The target is an NlpC/P60 domain-containing protein from Bacteroidales.

Target sequence: MNRTFKFNTLYIGILLLTLAFSSCTSSKQLAIQKSKTAQLSRKLGFTVNRKDDLPLLEEVSRWLGTPYRYGGTTRTGADCSGFVGAVYKNVYHKSLQRTVVNIYNKDCQRIGKHRLKPGDLVFFNFSKRKKRPLNHMGIYLKNGYFAHASTSKGVMVNHLSENYYKKGWRKSGRVW

Starting minibinder sequence: MIDEDRLRRDPEFVRLYNEFRDETGDASFEDIIASPRGARRLYRYMRRREPRKNPEIEELYRAAA

Modelled complex:
Amino acid sequence: MNRTFKFNTLYIGILLLTLAFSSCTSSKQLAIQKSKTAQLSRKLGFTVNRKDDLPLLEEVSRWLGTPYRYGGTTRTGADCSGFVGAVYKNVYHKSLQRTVVNIYNKDCQRIGKHRLKPGDLVFFNFSKRKKRPLNHMGIYLKNGYFAHASTSKGVMVNHLSENYYKKGWRKSGRVW
Amino acid sequence: MIDEDRLRRDPEFVRLYNEFRDETGDASFEDIIASPRGARRLYRYMRRREPRKNPEIEELYRAAA
């Protein structure tokens, strides 16, 4: 009779100790996560939360400032489709087509601009001639921000509401 | 239509085009070849620096029509 009661008290005491250790470990992990998201927020120029697509945002942050190079696919130099292709390979383990037009036509389901999610692709035409094919692209991050290899500034983050990108936007796509 | 995937894989074409960009500005390849004038300008630039036969460079000439 008394042994059963003492065993239950012992199990409750052990359980409380294990919960205390778990709580301490969770607090340390939360502090590490806050430091990582704060660093990403500073690098990317927008607020990053623990629940965001952190692998995507971490990869993009490593590419920031990569110079534009025609035919390039590496962090020493990339073009717009080379940059997006490398991010997709590294983050999502998918191989995309090599050119802007082929990625849109062969790799994407068409989506509306208002349904963009992290990892979706944004496509532009910056030609003065209306009937030109798509000639630029980027990868959507969150809250209207996207990353791309700018011909003049290399890999950078811009917002879809900026006049230049607002005027140039044509299509959005979600990779199959 | 220009086979841009093949052009992006040719080391000589890639080198010459990136040299052209460094000297003349930041226009994309797609913008330059979108007009016959742009394609001819790029073709002449490359031919002066690589007079030997290169099928990728010659594709620019045909595309400049």

Every structure and outcome described here is a computed prediction, and none rests on a binding measurement.

Benchmarked against the starting design, the Glu4Ile variant ranks lower for predicted binding. The edit replaces an acid in the binder's first helix with a branched hydrocarbon. Neither design settles into a reliable position on the target, so contacts cannot explain the difference. The starting design remains the baseline, the best design so far and the one that receives the next edit.

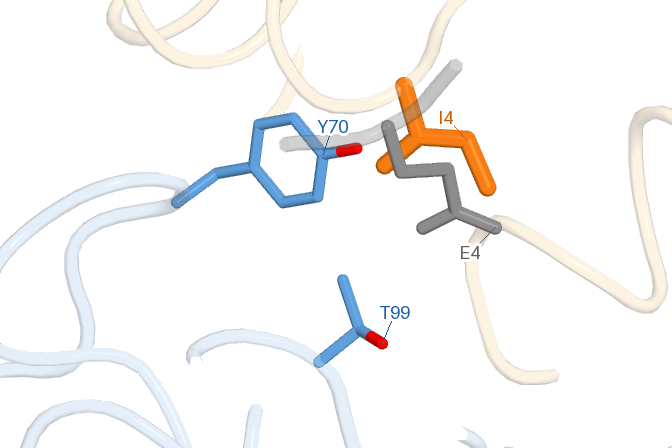
Glu4Ile is shown with target Tyr70 and Thr99, with the old side chain in gray, the new one in orange and the target's residues in blue. Throughout, dashed lines are the polar contacts of just the one model drawn; some don't hold up in repeat predictions, and the text doesn't count them.

Here is the prediction for Leu7Val/Asn18Tyr: binding is down. One edit shortens a hydrophobic side chain in the first helix, and the other puts an aromatic ring in the second. The binding mode is still uncertain and the two effects cannot be separated. Neither edit is kept.

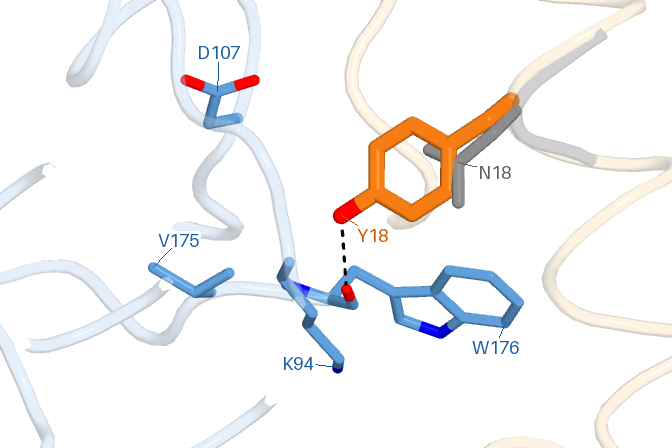
Asn18Tyr is shown with target Lys94, Asp107, Val175 and Trp176, with the old binder laid onto the new pose.

If the binder takes on Asp22Gln, its predicted engagement with the target stays about the same. Exchanging this second-helix acid for a neutral amide leaves the complex as poorly defined as before, and the baseline stands.

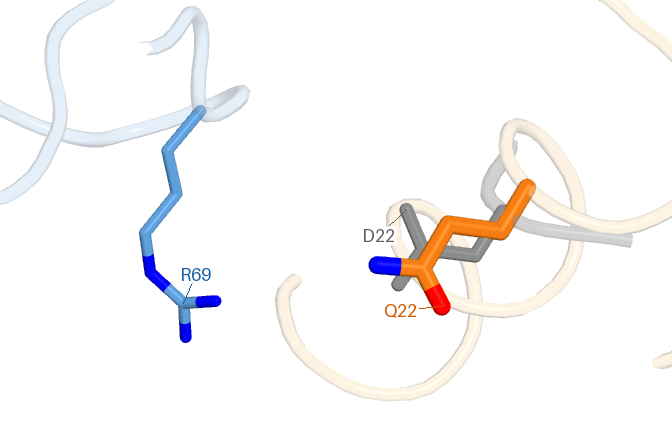
Asp22Gln is shown with target Arg69.

Next comes Arg21His/Ala34Gln, and the resulting binder is predicted to be far tighter than the baseline. A well-defined complex now appears. His21, in the second helix, rests against target Tyr68 and Thr151. Gln34, in the third, lies against target Asn135 and hydrogen bonds to it, to Ser127 and to the backbone of Pro133. A glutamine amide can both donate and accept hydrogen bonds, which plausibly suits this polar patch better than alanine's methyl group. This variant alone cannot divide the credit, and both edits enter the baseline.

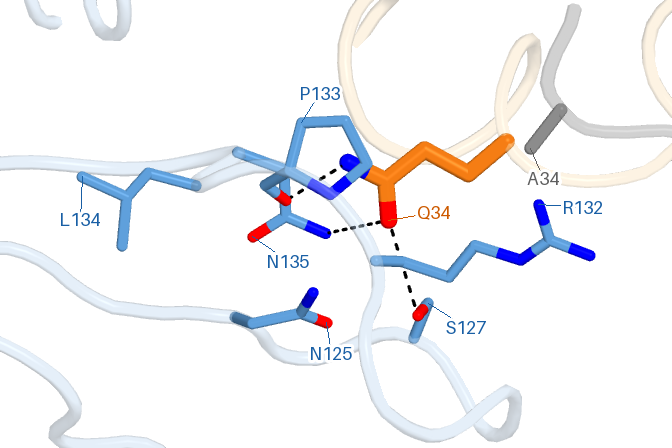
Ala34Gln is shown with target Asn125, Ser127, Arg132, Pro133, Leu134 and Asn135.

Relative to the baseline, Asp5Glu seems to leave modelled complex formation essentially unaffected. Asp5, in the first helix, only grazes target Arg98 and Thr99. The longer glutamate keeps the charge and leans against Arg98, but the added contact brings no clear benefit, so Asp5 stays.

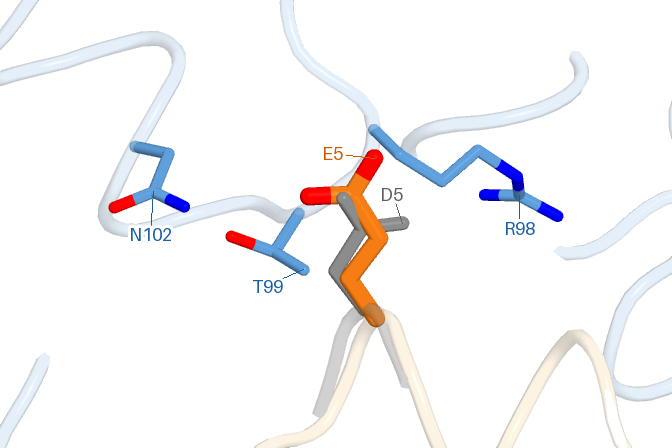
Asp5Glu is shown with target Arg98, Thr99 and Asn102.

Computed for Ala27His: about the same binding to the target. This position lies in the loop between the binder's second and third helices, where alanine and histidine alike just brush target Thr151. The larger ring apparently finds nothing more to hold, and the edit is dropped.

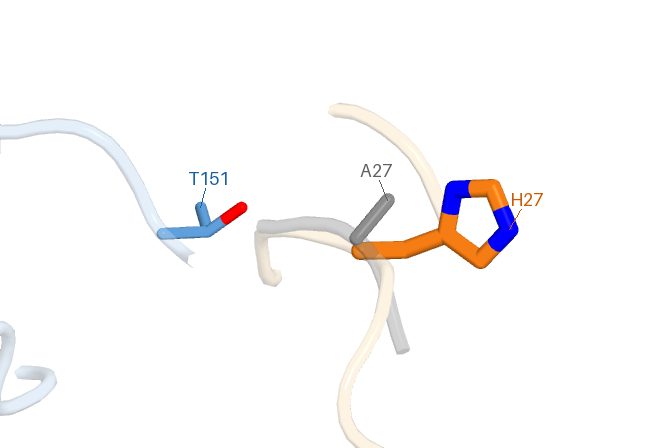
Ala27His is shown with target Thr151.

Against the baseline, the Tyr17Phe variant ranks higher for predicted binding. Both rings sit against target Tyr70 from the second helix, so the contacts do not explain the gain. The only chemical difference is the hydroxyl, and one possibility is that it is costly to shield from water when it has no hydrogen-bond partner on the target. Phe17 is carried forward.

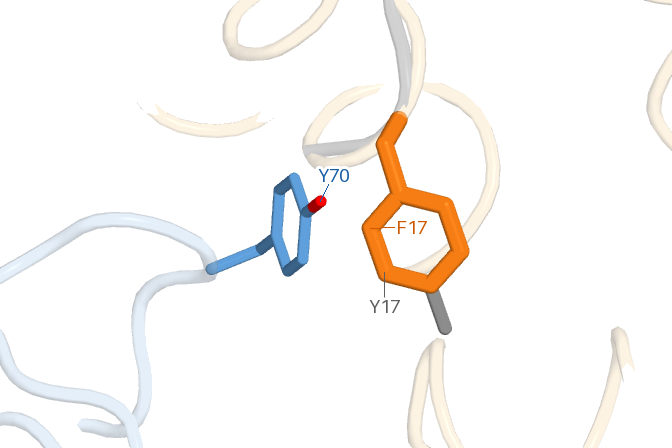
Tyr17Phe is shown with target Tyr70.

The call for Arg8Ile is that predicted binding is up. Arg8, in the first helix, lies against target Tyr70, Gly71 and Arg98 and forms a salt bridge with Asp79, but it also brings its positive charge close to that of Arg98. Isoleucine keeps the packing while giving up both the salt bridge and the repulsion. The inference is that hydrophobic contact without a charge is the better bargain here. Ile8 joins the baseline.

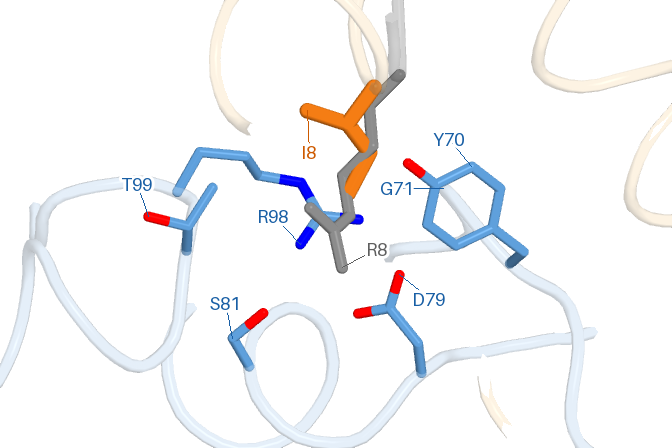
Arg8Ile is shown with target Tyr70, Gly71, Asp79, Ser81, Arg98 and Thr99.

If the binder takes on Asn18Trp, its engagement with the target is expected to be severely impaired. Asn18 nestles against target Tyr70 and hydrogen bonds to its backbone. With tryptophan, the binder no longer has a dependable placement. The bulky indole probably cannot reproduce the fit of the small amide, and Asn18 is retained.

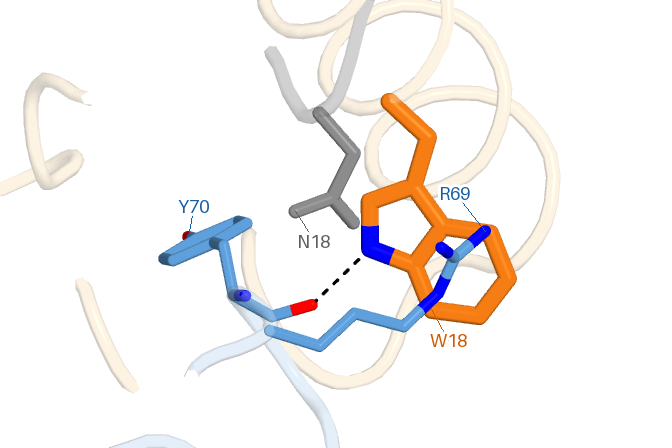
Asn18Trp is shown with target Arg69 and Tyr70.

With Ile8Lys under evaluation, the result is a looser predicted binder than the baseline. Lysine keeps contact with target Tyr70 and Arg98, loses Gly71, forms a salt bridge with Asp79, and hydrogen bonds to Ser81 and the Arg98 backbone. Elsewhere, binder Glu4 gains contacts with target Tyr70 and Thr99, while binder Gln34 loses the hydrogen bond it makes to target Asn125 in the baseline.

Like arginine, lysine places a positive charge beside target Arg98, and both trail isoleucine. This suggests that the repulsion, perhaps with the cost of burying a charge, outweighs the polar bonds gained. Ile8 stays.

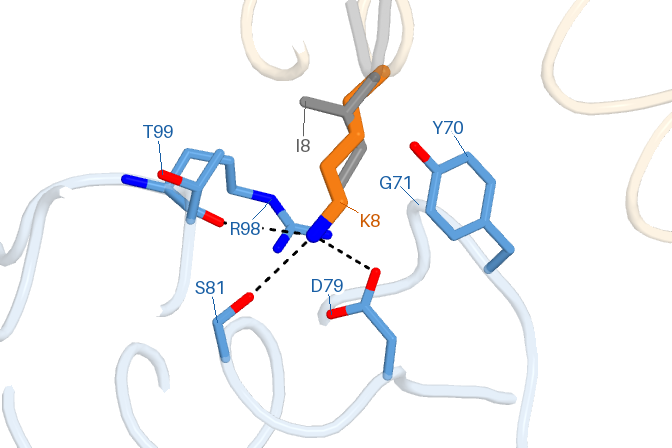
Ile8Lys is shown with target Tyr70, Gly71, Asp79, Ser81, Arg98 and Thr99.

Relative to the baseline, Asn18Glu/His21Ile seems to strongly disfavor complex formation in the model. The variant has no well-defined binding mode. It replaces both the amide that bonds to the backbone of target Tyr70 and the ring that rests on target Tyr68. Glutamate is longer than asparagine and normally cannot donate a hydrogen bond, while isoleucine lacks histidine's flat face. Either edit could be responsible, and neither is kept.

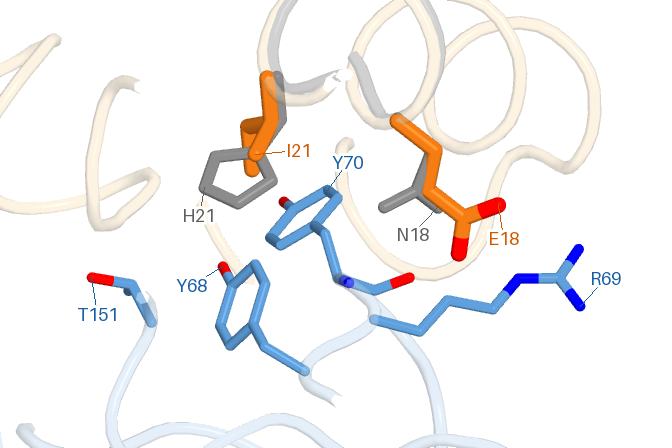
Asn18Glu/His21Ile is shown with target Tyr68, Arg69, Tyr70 and Thr151, with the variant laid onto the earlier design's pose.

Computed for Leu7Ser: much weaker binding to the target. Leu7 only skims target Tyr70, whereas serine hydrogen bonds to it. Binder Glu4, Asp5 and His21 also pick up contacts, with target Thr99, Asn102 and the Thr151 backbone respectively. These gains do not explain the loss. Leucine may support the binder's own helical packing in a way that a small polar residue cannot. The baseline keeps Leu7.

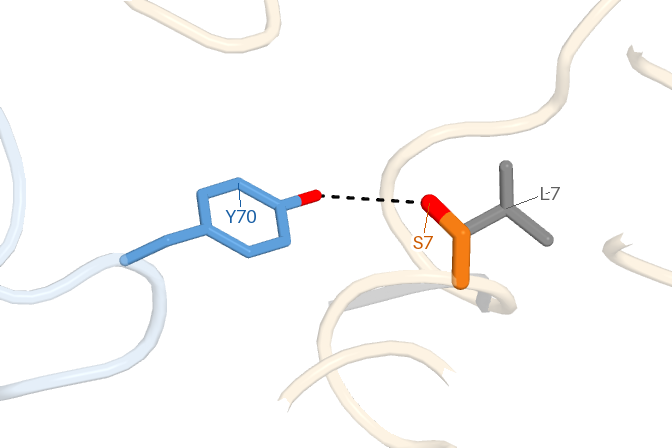
Leu7Ser is shown with target Tyr70.

Benchmarked against the baseline, the Arg9Lys/Phe17Tyr variant ranks lower for predicted binding. In the first helix, Arg9 has only a glancing contact with target Arg98, and lysine makes no lasting contact at all. Position 17 stays against target Tyr70. The decline agrees with the earlier advantage of phenylalanine over tyrosine, although Lys9 may also contribute. Both edits are set aside.

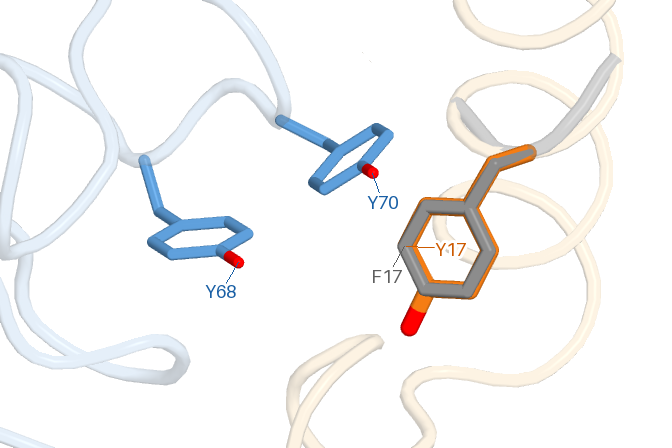
Phe17Tyr is shown with target Tyr68 and Tyr70.

Here is the prediction for Asp5Gly/Phe17Gln: binding is sharply down. The complex loses its defined arrangement. Glutamine removes an aromatic partner of target Tyr70, while glycine gives up light contacts with target Arg98, Thr99 and Asn102 and may loosen the first helix. Both are plausible causes, and the baseline is unchanged.

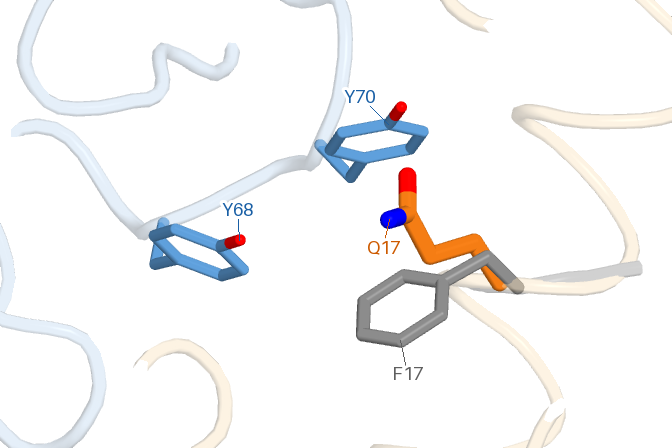
Phe17Gln is shown with target Tyr68 and Tyr70, with the variant laid onto the earlier design's pose.

If the binder takes on Asp5Glu, now alongside Ile8 and Phe17, its predicted engagement is largely preserved. This time glutamate hydrogen bonds to target Asn102, which aspartate only approaches. A bond at the edge of the interface competes with water, which may be why it adds so little. Asp5 again stays.

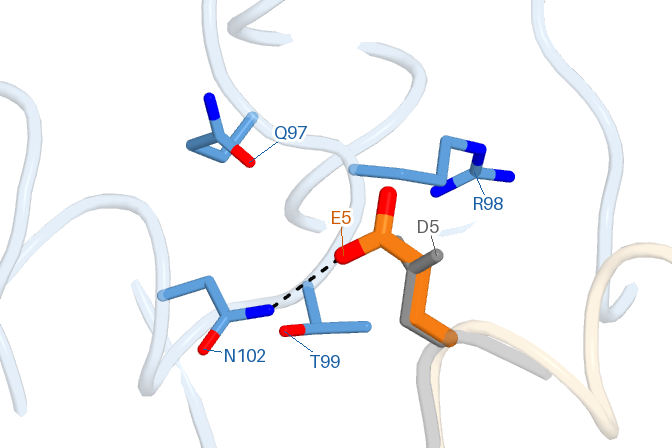
Asp5Glu is shown with target Gln97, Arg98, Thr99 and Asn102.

The variant carrying Leu7Val/Phe29Asn is predicted to be a far looser binder than the baseline. Valine grazes target Tyr70 just as leucine does. Phe29, in the third helix, presses against Tyr70, but asparagine makes no stable contact with the target. The binder's Ala27 backbone gains a hydrogen bond to target Thr151, while binder His21, Glu30 and Gln34 lose their hold on target Tyr68, Asn135 and Asn125 respectively. Losing the ring is a plausible cause, but Val7 cannot be cleared, especially given the sensitivity of that position to serine. Neither edit is adopted.

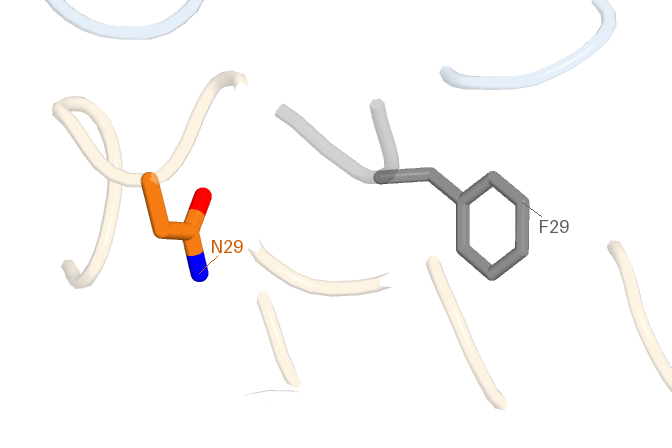
Phe29Asn is shown with the old binder laid onto the new pose and no target residue close enough to be drawn.

Relative to the baseline, Gln34Ala seems to strongly disfavor the modelled complex. The binder's backbone at this position still hydrogen bonds to target Arg132, but the side-chain bonds to Asn125 and the Pro133 backbone disappear. A new contact between binder Glu4 and target Thr99 does not compensate. This reversal isolates one half of Arg21His/Ala34Gln and shows that the glutamine matters in its own right, leaving the share of His21 unknown. Gln34 is kept.

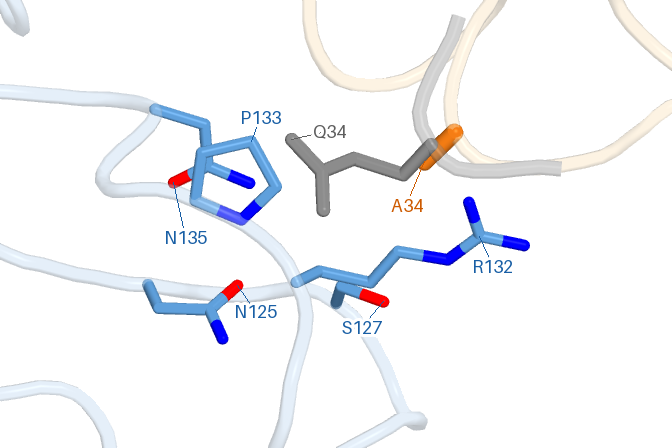
Gln34Ala is shown with target Asn125, Ser127, Arg132, Pro133 and Asn135.

Computed for Asn18Ser: far weaker binding to the target. Serine makes only faint contact with target Arg69 and Tyr70, and the hydrogen bond to the Tyr70 backbone is gone. Binder Gln34 loses its bond to target Asn125 and leans on Arg132, while binder Glu4 meets target Thr99. Since a smaller and a larger side chain each fare badly here, the position appears to need asparagine's particular reach and hydrogen-bonding geometry. Asn18 stays.

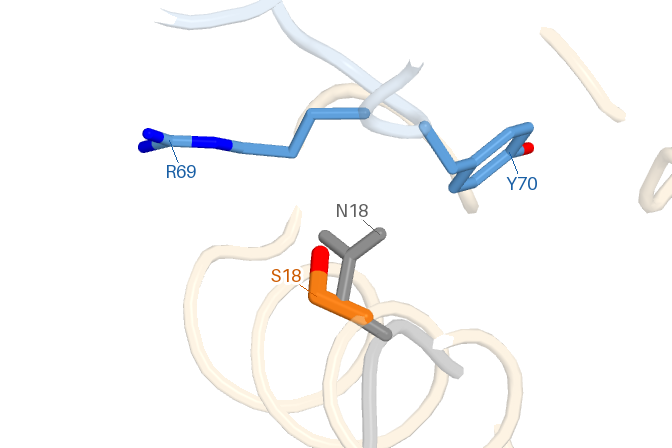
Asn18Ser is shown with target Arg69 and Tyr70.

The best design overall carries Arg8Ile/Tyr17Phe/Arg21His/Ala34Gln. It is predicted to bind far better than the starting design, through a confidently modelled interface.

Final sequence: MIDEDRLIRDPEFVRLFNEFHDETGDASFEDIIQSPRGARRLYRYMRRREPRKNPEIEELYRAAA

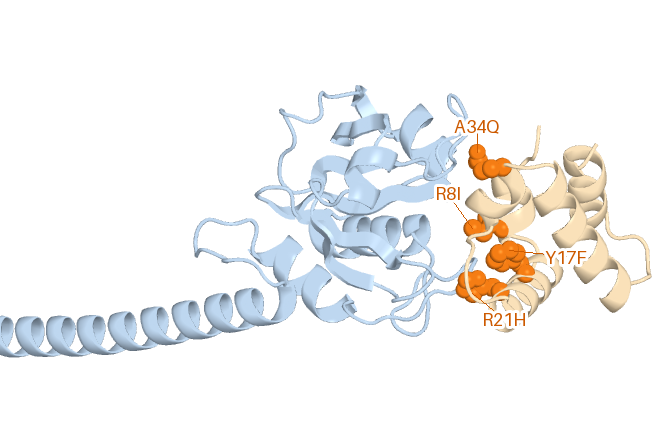
The whole final complex is shown with the target in pale blue, the binder in pale orange and the side chains that differ from the start as orange spheres.

The predictions favor a binder that surrounds target Tyr70, on an exposed loop, with hydrophobic side chains. Binder Ile8, Phe13, Val14, Phe17 and Phe29 do this from three helices, although positions 13 and 14 are untested. Position 8 does best with an uncharged hydrocarbon, position 17 prefers phenylalanine to tyrosine, and position 29 probably needs its ring. Binder Asn18 adds a closely fitted hydrogen bond to the Tyr70 backbone, and Leu7 is worth keeping despite its slight contact.

The other anchor is polar. The predictions favor glutamine at binder position 34, with its amide reaching target Asn125 and the Pro133 backbone, and its own backbone bonding to Arg132. Supporting contacts, whose separate value is untested, come from binder Glu30 and Asp31 at target Asn135, His21 at target Tyr68, and the Asp26 backbone at target Thr151.

The predictions argue against a positive charge at position 8 beside target Arg98, even with a salt bridge to Asp79. They also argue against serine at position 7, a larger or smaller residue in place of Asn18, and trimming Gln34 to alanine. Enlarging the peripheral side chains at positions 5 and 27 offers little, and an extra hydrogen bond is no guarantee of better predicted binding.